# A helical minibinder on the strands of CcmA

The target is cell shape determination protein CcmA from Alphaproteobacteria, possibly a single domain of it.

Target sequence: MEYKSNIQQKDKFKGNYFGTGEMILNGFFEGTIKIDKLYIRESANFIGHITAVEVFVHGNVKADIMTDKLHISSIGTVEGDIIYRSLKIDEGGFLKSSKVIKMSDKSILNNKVSKK

Starting design: SDEKMDEIYKEITDKMEIILKRYDGGANDAKELFLDLLDSLRKYLEEAKEEGDEDLVEFTLAMLKMNYRRHRDQLDLPEEDEEEIKKKVEEIEQ

Predicted starting complex, target first:
């Protein structure tokens, strides 16, 4: 069963959220989130720590992020340290980080790279 | 390597989730559980260094720093417990 959570523009959440499925954030979240897919909309602000399979940033994020895929849109901003496997920053997107660590690709890709 | 990074990522993330859930629920064992998390990272770091896997060393140190910050932000532990944790982290980082 797929789950979809939505935090509205005027909502403010402070705490920890551990779930599966998708979350669409339009309001304020401060704390730790673990989820499969996190969509941070233009009006949203996130402060804290993110663990997710995919993070799409169209709003403002000040967080440490651990994710497989991070996409920062042309109006998205991210400040914090990043552990990622795939990173896409659209033209105009902003990332300010002291440490950005790429997780190695899965063993199939790693084997091909090391042998070629 | 890649498979080891995934292993570390899952184990440490799962452990931290348990710590946060228990702490939020009023349990008083966050320090003990976080020290156990640090010991797991210590062992992974030692293995990575022994294998000469520089990328895995860097990844494991990043996991350590991020989870140290997460504990600082989310767990309100007594000062003496925080000093013990800080000392342990410093020992792991050398």

All structures are computed, and computation, not measurement, decides whether a change strengthens, weakens or preserves binding.

The 94-residue binder lays helices 1 and 3 across the target's strands. On helix 1, L20 rests on target F18 and T32, D14 and E17 form salt bridges with target K34, and D24 hydrogen bonds to target N16. On helix 3, F59, A62, M63 and M66 gather around target I83, while R69 pairs with target D64 and D81. Each trial is compared with the reference, the best design so far.

## Helix 3 beside target T32 and H49

Trial 1. For R70N with H71R, predicted binding is higher. R70 lies against target T32 and H49 and hydrogen bonds to T51, whereas the shorter N70 hydrogen bonds to target D64 and D81. H71 has no lasting contact, but R71 reaches target T32 and H49. The pair may share out the polar partners better, though neither substitution is tested alone. Both enter the reference.

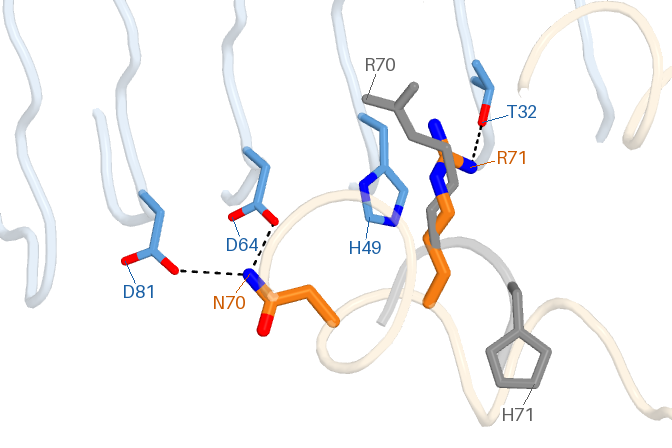
R70N and H71R near target T32, H49, D64 and D81, with the old binder laid onto the new pose, old side chains gray, new ones orange and target residues blue. Only one of the repeated predictions is pictured each time, with dashes for its possible hydrogen bonds; the text goes by what most predictions agree on, which may be fewer bonds.

## Helix 1 along target N16, F18 and K34

Trial 2. The model suggests that E17R with L20Y greatly loosens binding. R17 gives up the glutamate's contact with target F18 and its salt bridge to K34, and the bridge from binder D14 goes too. Y20 keeps target F18 but not T32. Placing a positive charge beside a lysine is a plausible cause, though the two substitutions are not separated here.

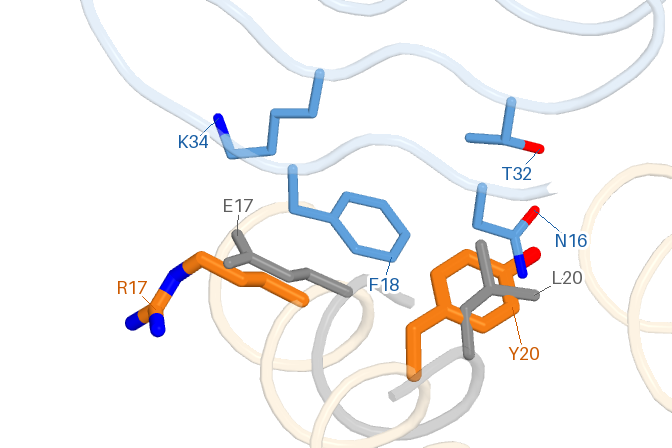
L20Y and E17R with target N16, F18, T32 and K34.

Trial 3. The predicted effect of T13Y with R71Q is reduced engagement. On helix 1, the larger Y13 keeps target T51 but trades target M66 for K34. On helix 3, Q71 drops the arginine's contacts with target T32 and H49, and neighboring N70 lets go of target D64. Either substitution could be responsible.

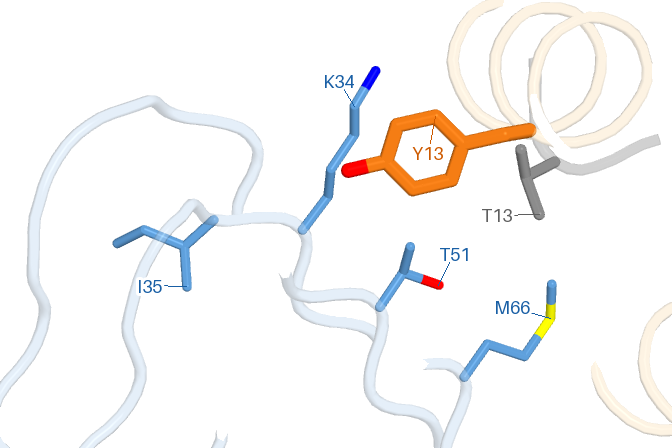
T13Y with target K34, I35, T51 and M66.

Trial 4. For L20Q with E58Q, predicted binding is much lower. Q20 still lies against target F18 and T32 and adds a hydrogen bond to T32, while Q58 only grazes target I101, where E58 rests. A polar amide may suit the aromatic F18 poorly, but the modest contact changes do not explain so large a drop.

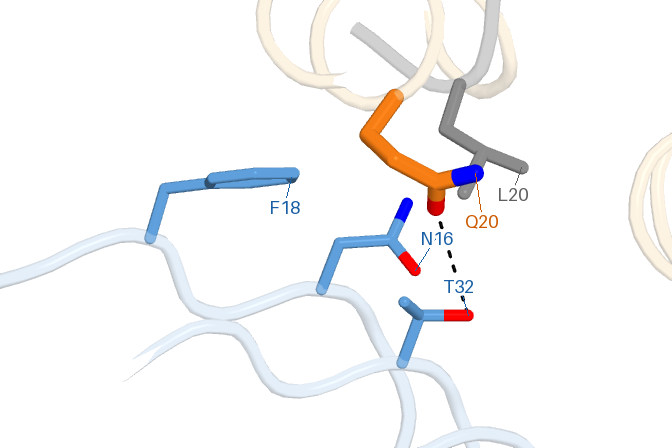
L20Q with target N16, F18 and T32.

Trial 5. The model suggests that L20W leaves binding about the same. The indole stays on target F18 and exchanges T32 for N16. Elsewhere, binder T13 and D14 lose contacts while R69 gains salt bridges, so gains and losses may cancel. The reference keeps leucine.

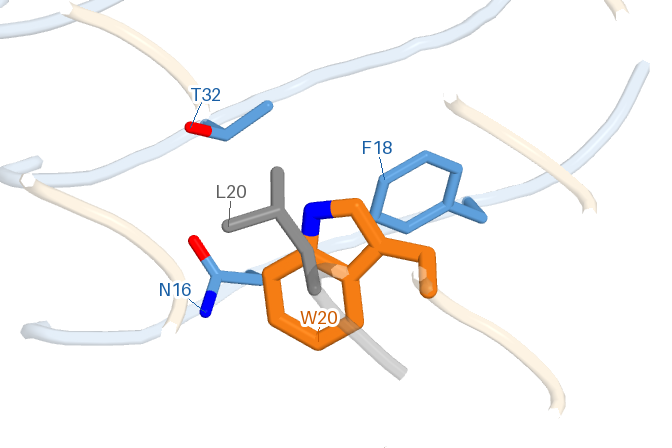
L20W with target N16, F18 and T32.

Trial 6. The predicted effect of D24Q is weaker engagement. D24 hydrogen bonds to target N16, and Q24 finds no regular partner. A carboxylate is a stronger hydrogen bond acceptor than a neutral amide, which may matter at this edge of the interface.

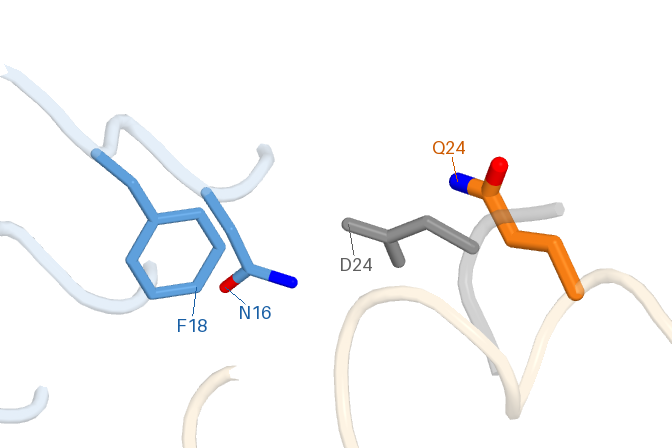
D24Q with target N16 and F18.

## The target I83 patch and the polar rim

Trial 7. For D2S, K49R and A62L together, predicted binding is higher. A62 only brushes target I83, K99 and I101, whereas L62 settles against them and D81. S2 loses the aspartate's hydrogen bond to target S104, and binder position 49, on helix 2, has no persistent contact before or after. The binder also repositions, with D14 now reaching target N111. Leucine filling spare room is the likeliest explanation, but it is not isolated. All three substitutions carry forward.

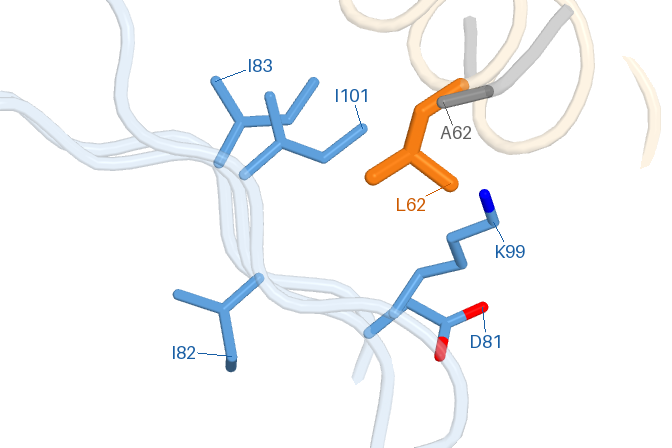
A62L with target D81, I82, I83, K99 and I101.

Trial 8. The model suggests that D14R with D73E greatly loosens binding, and it cannot place the variant reliably. In the reference, D14 hydrogen bonds to target N111 and D73 to target H49. One substitution reverses a charge and the other lengthens an acid, but without a trustworthy complex the cause stays open.

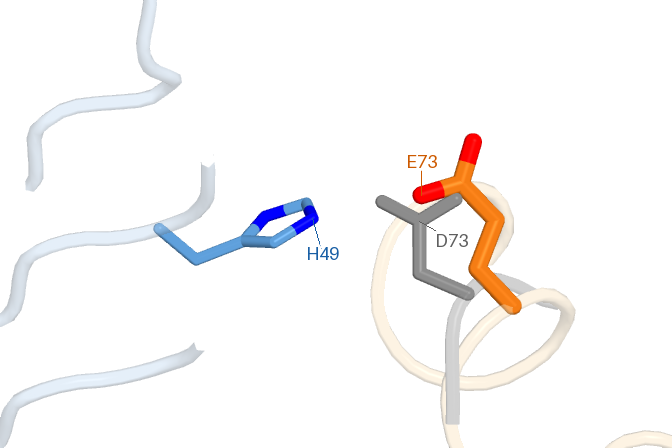
D73E beside target H49, with the variant laid onto the earlier design's pose.

Trial 9. The predicted effect of D6Y with Y23F is reduced engagement. Y6 loses the aspartate's salt bridge to target K106 and gains no partner, and F23 loses the tyrosine's faint contact with target N16. The binder moves as well. An acid probably suits position 6, near the target's basic loop residues, though Y23F may contribute.

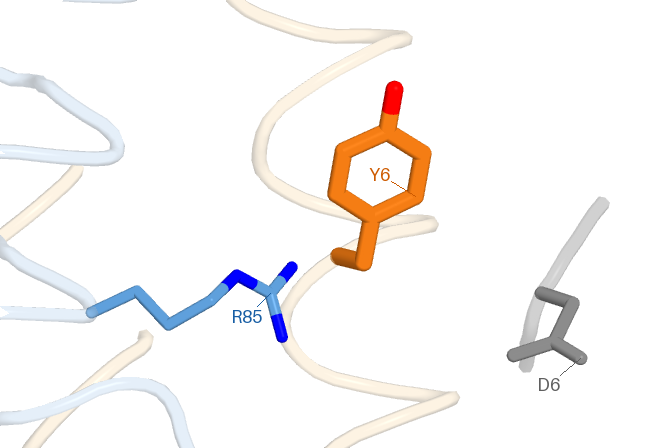
D6Y near target R85, with the old binder laid onto the new pose.

Trial 10. For F59Y, L62E and N70L together, predicted binding is far lower, with no dependable placement. In the reference, F59 covers target I83 and M103, L62 sits between target D81, I83, K99 and I101, and N70 hydrogen bonds to target T32. The variant puts a hydroxyl and a charge into a largely nonpolar patch and removes a polar partner beside it. Any of these could hurt.

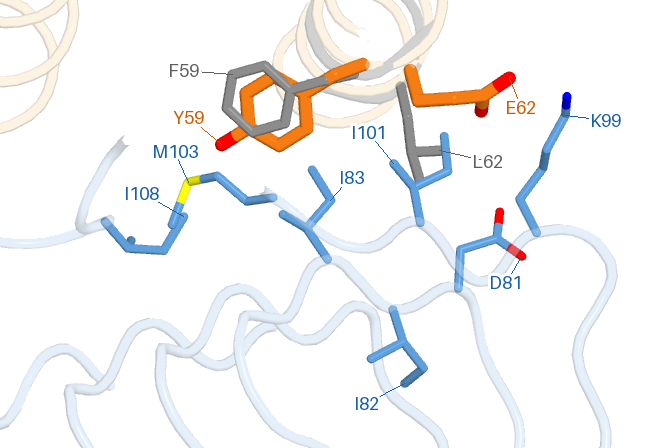
F59Y and L62E with target D81, I82, I83, K99, I101, M103 and I108, the variant laid onto the earlier design's pose.

Trial 11. The model suggests that D14L, D24E and R69Q together greatly loosen binding, leaving the binder's position uncertain. In the reference, D14 and D24 hydrogen bond to target N111 and N16, and R69 bridges target D64 and D81. Glutamine cannot balance those acids and leucine has no side-chain hydrogen bonds to offer, but this trial cannot apportion the loss.

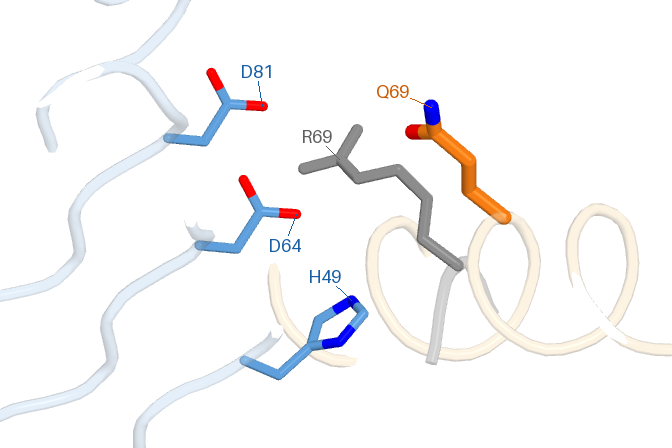
R69Q with target H49, D64 and D81.

Trial 12. The predicted effect of F59L is engagement comparable to the reference. L59 keeps target I83 and M103 and adds I101, while helix 1 loses contacts with target K106 and N111. Nonpolar bulk seems to matter more here than an aromatic ring. F59 stays.

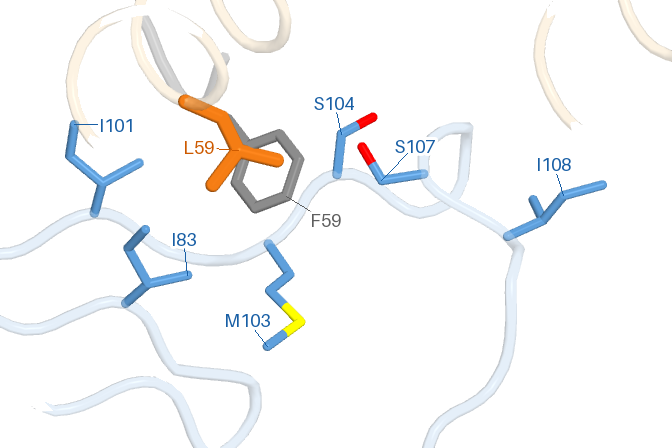
F59L with target I83, I101, M103, S104, S107 and I108.

## The target N16 edge and the middle strands

Trial 13. For D24E, predicted binding is higher. Like aspartate, E24 touches and hydrogen bonds to target N16, so the local contacts alone do not explain the gain. The binder resettles: M5 meets target M103, Y9 meets target M66, and D6 swaps its salt bridge from target K106 to R85. The longer acid may allow this seating while holding N16. E24 joins the reference, and the result points to D14L or R69Q as the trouble in trial 11.

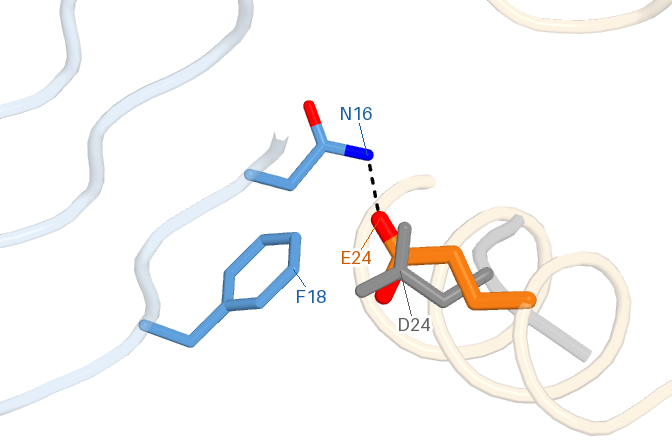
D24E with target N16 and F18.

Trial 14. The model suggests that S2R, M66W and R69T together greatly loosen binding, and no credible complex emerges. In the reference, S2 contacts target S104 and D105, and binder M66 nestles among target D64, M66, D81, I82 and I83. Tryptophan may be too bulky there, and threonine cannot replace the salt bridges of R69. Their separate effects are unknown.

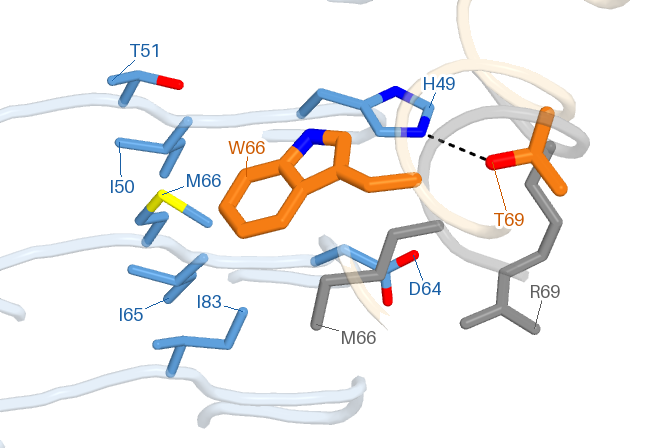
M66W and R69T with target H49, I50, T51, D64, I65, M66 and I83.

Trial 15. The predicted effect of E17R is sharply reduced engagement, with no reliable binding position. E17 lies against target F18 and pairs with K34, so arginine presumably turns attraction into repulsion. This substitution alone could account for the result of trial 2.

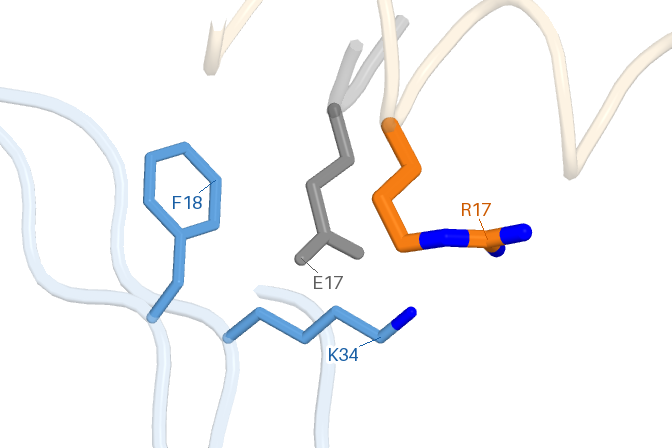
E17R with target F18 and K34, the variant laid onto the earlier design's pose.

Trial 16. For L20F, predicted binding is lower. F20 touches target F18 and T32 just as leucine does, but the binder moves, and M5, D6 and Y9 lose the contacts gained in trial 13. The ring's shape may disturb how helix 1 sits. Size alone is no explanation, since tryptophan is tolerated in an earlier reference.

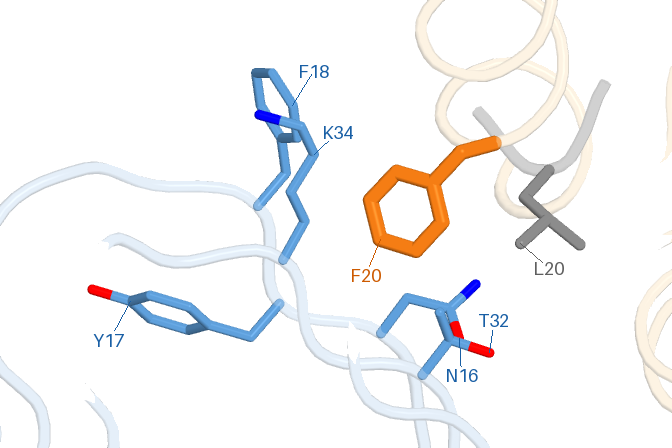
L20F with target N16, Y17, F18, T32 and K34.

## Target D64, D81 and their neighbors

Trial 17. The model suggests that L20A with M66Q greatly loosens binding. A20 leaves target F18 and T32, making only a backbone hydrogen bond to N16. Q66 hydrogen bonds to the backbone of target I65 and D81 but loses target M66 and I82, and the binder is displaced. The new hydrogen bonds apparently do not make up for lost nonpolar contact at one or both sites.

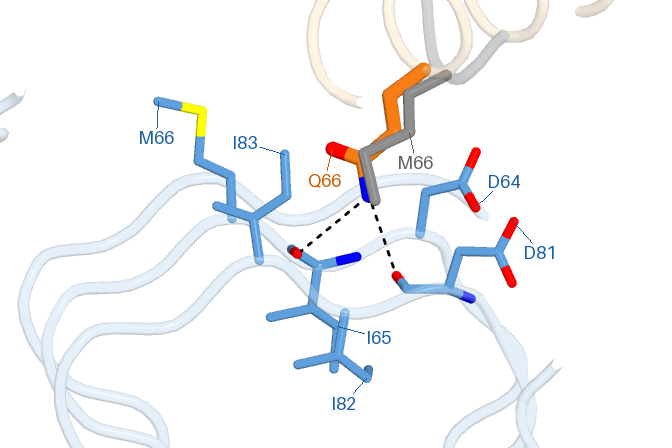
M66Q with target D64, I65, M66, D81, I82 and I83.

Trial 18. The predicted effect of D6P, E58D and R69K together is much weaker engagement. P6 loses the salt bridge to target R85 and may distort helix 1. The shorter D58 no longer pairs with target K99, and K69 fails to hold target D64 and D81. Keeping the charge does not keep the salt bridge at 58 or 69, so reach and shape probably count too, though no substitution is isolated.

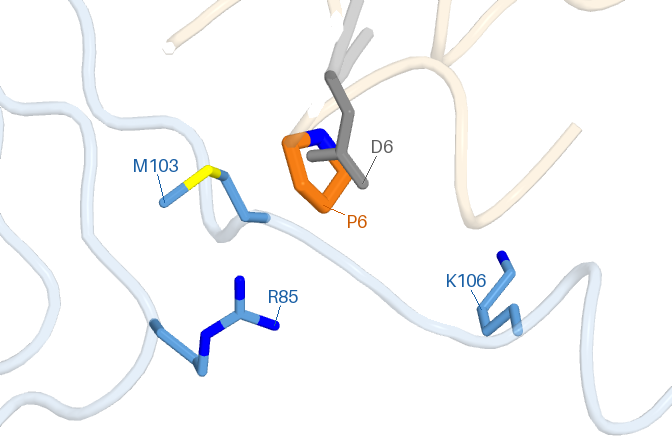
D6P with target R85, M103 and K106.

Trial 19. For M5K, L62A and N70M together, predicted binding is lower. K5 stays on target M103 and adds a hydrogen bond to the backbone of K102. A62 retains only glancing contact with target I83 and I101, and M70 lies against target T32 and H49 without asparagine's hydrogen bond. This fits a preference for leucine at 62 without proving it.

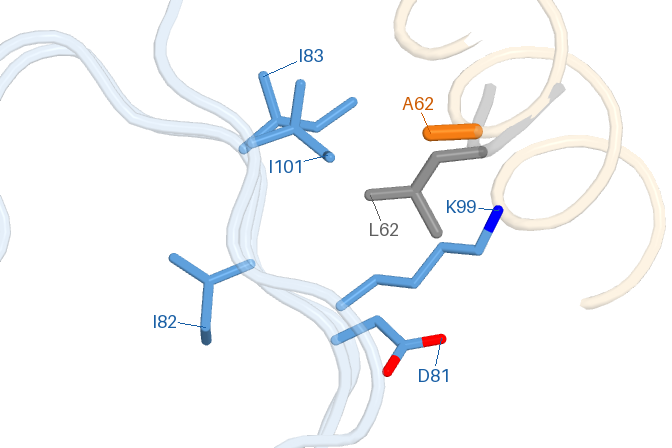
L62A with target D81, I82, I83, K99 and I101.

## The interface as a whole

The best design is the reference from trial 13, carrying D2S, D24E, K49R, A62L, R70N and H71R. Its interface is modeled with confidence, and it is predicted to bind far better than the start.

Final design: SSEKMDEIYKEITDKMEIILKRYEGGANDAKELFLDLLDSLRKYLEEAREEGDEDLVEFTLLMLKMNYRNRRDQLDLPEEDEEEIKKKVEEIEQ

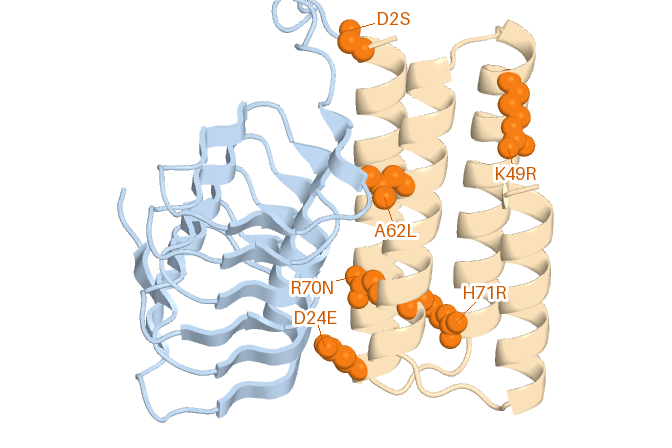
The whole final complex, with the target pale blue, the binder pale orange and side chains that differ from the start as orange spheres.

The predictions favor a nonpolar center on helix 3, built around target I83: phenylalanine or leucine at binder position 59, leucine at 62, and methionines at 63 and 66. Beside it they favor R69 for target D64 and D81, and N70, introduced along with R71, near target T32 and H49. The support for 62, 66 and 69 to 71 comes from combined substitutions, and position 63 is never varied.

On helix 1 they favor leucine at 20 against target F18, with tryptophan tolerated, and acids facing the target's polar and basic residues. The clearest cases are E17 for target K34 and E24 for target N16, with less direct support for D14 near target K34 and D6 near R85.

The clearest things to avoid are arginine at 17, glutamine at 24 and phenylalanine at 20. The combined trials also argue against polar or oversized residues in the nonpolar center and against replacing R69, even with lysine.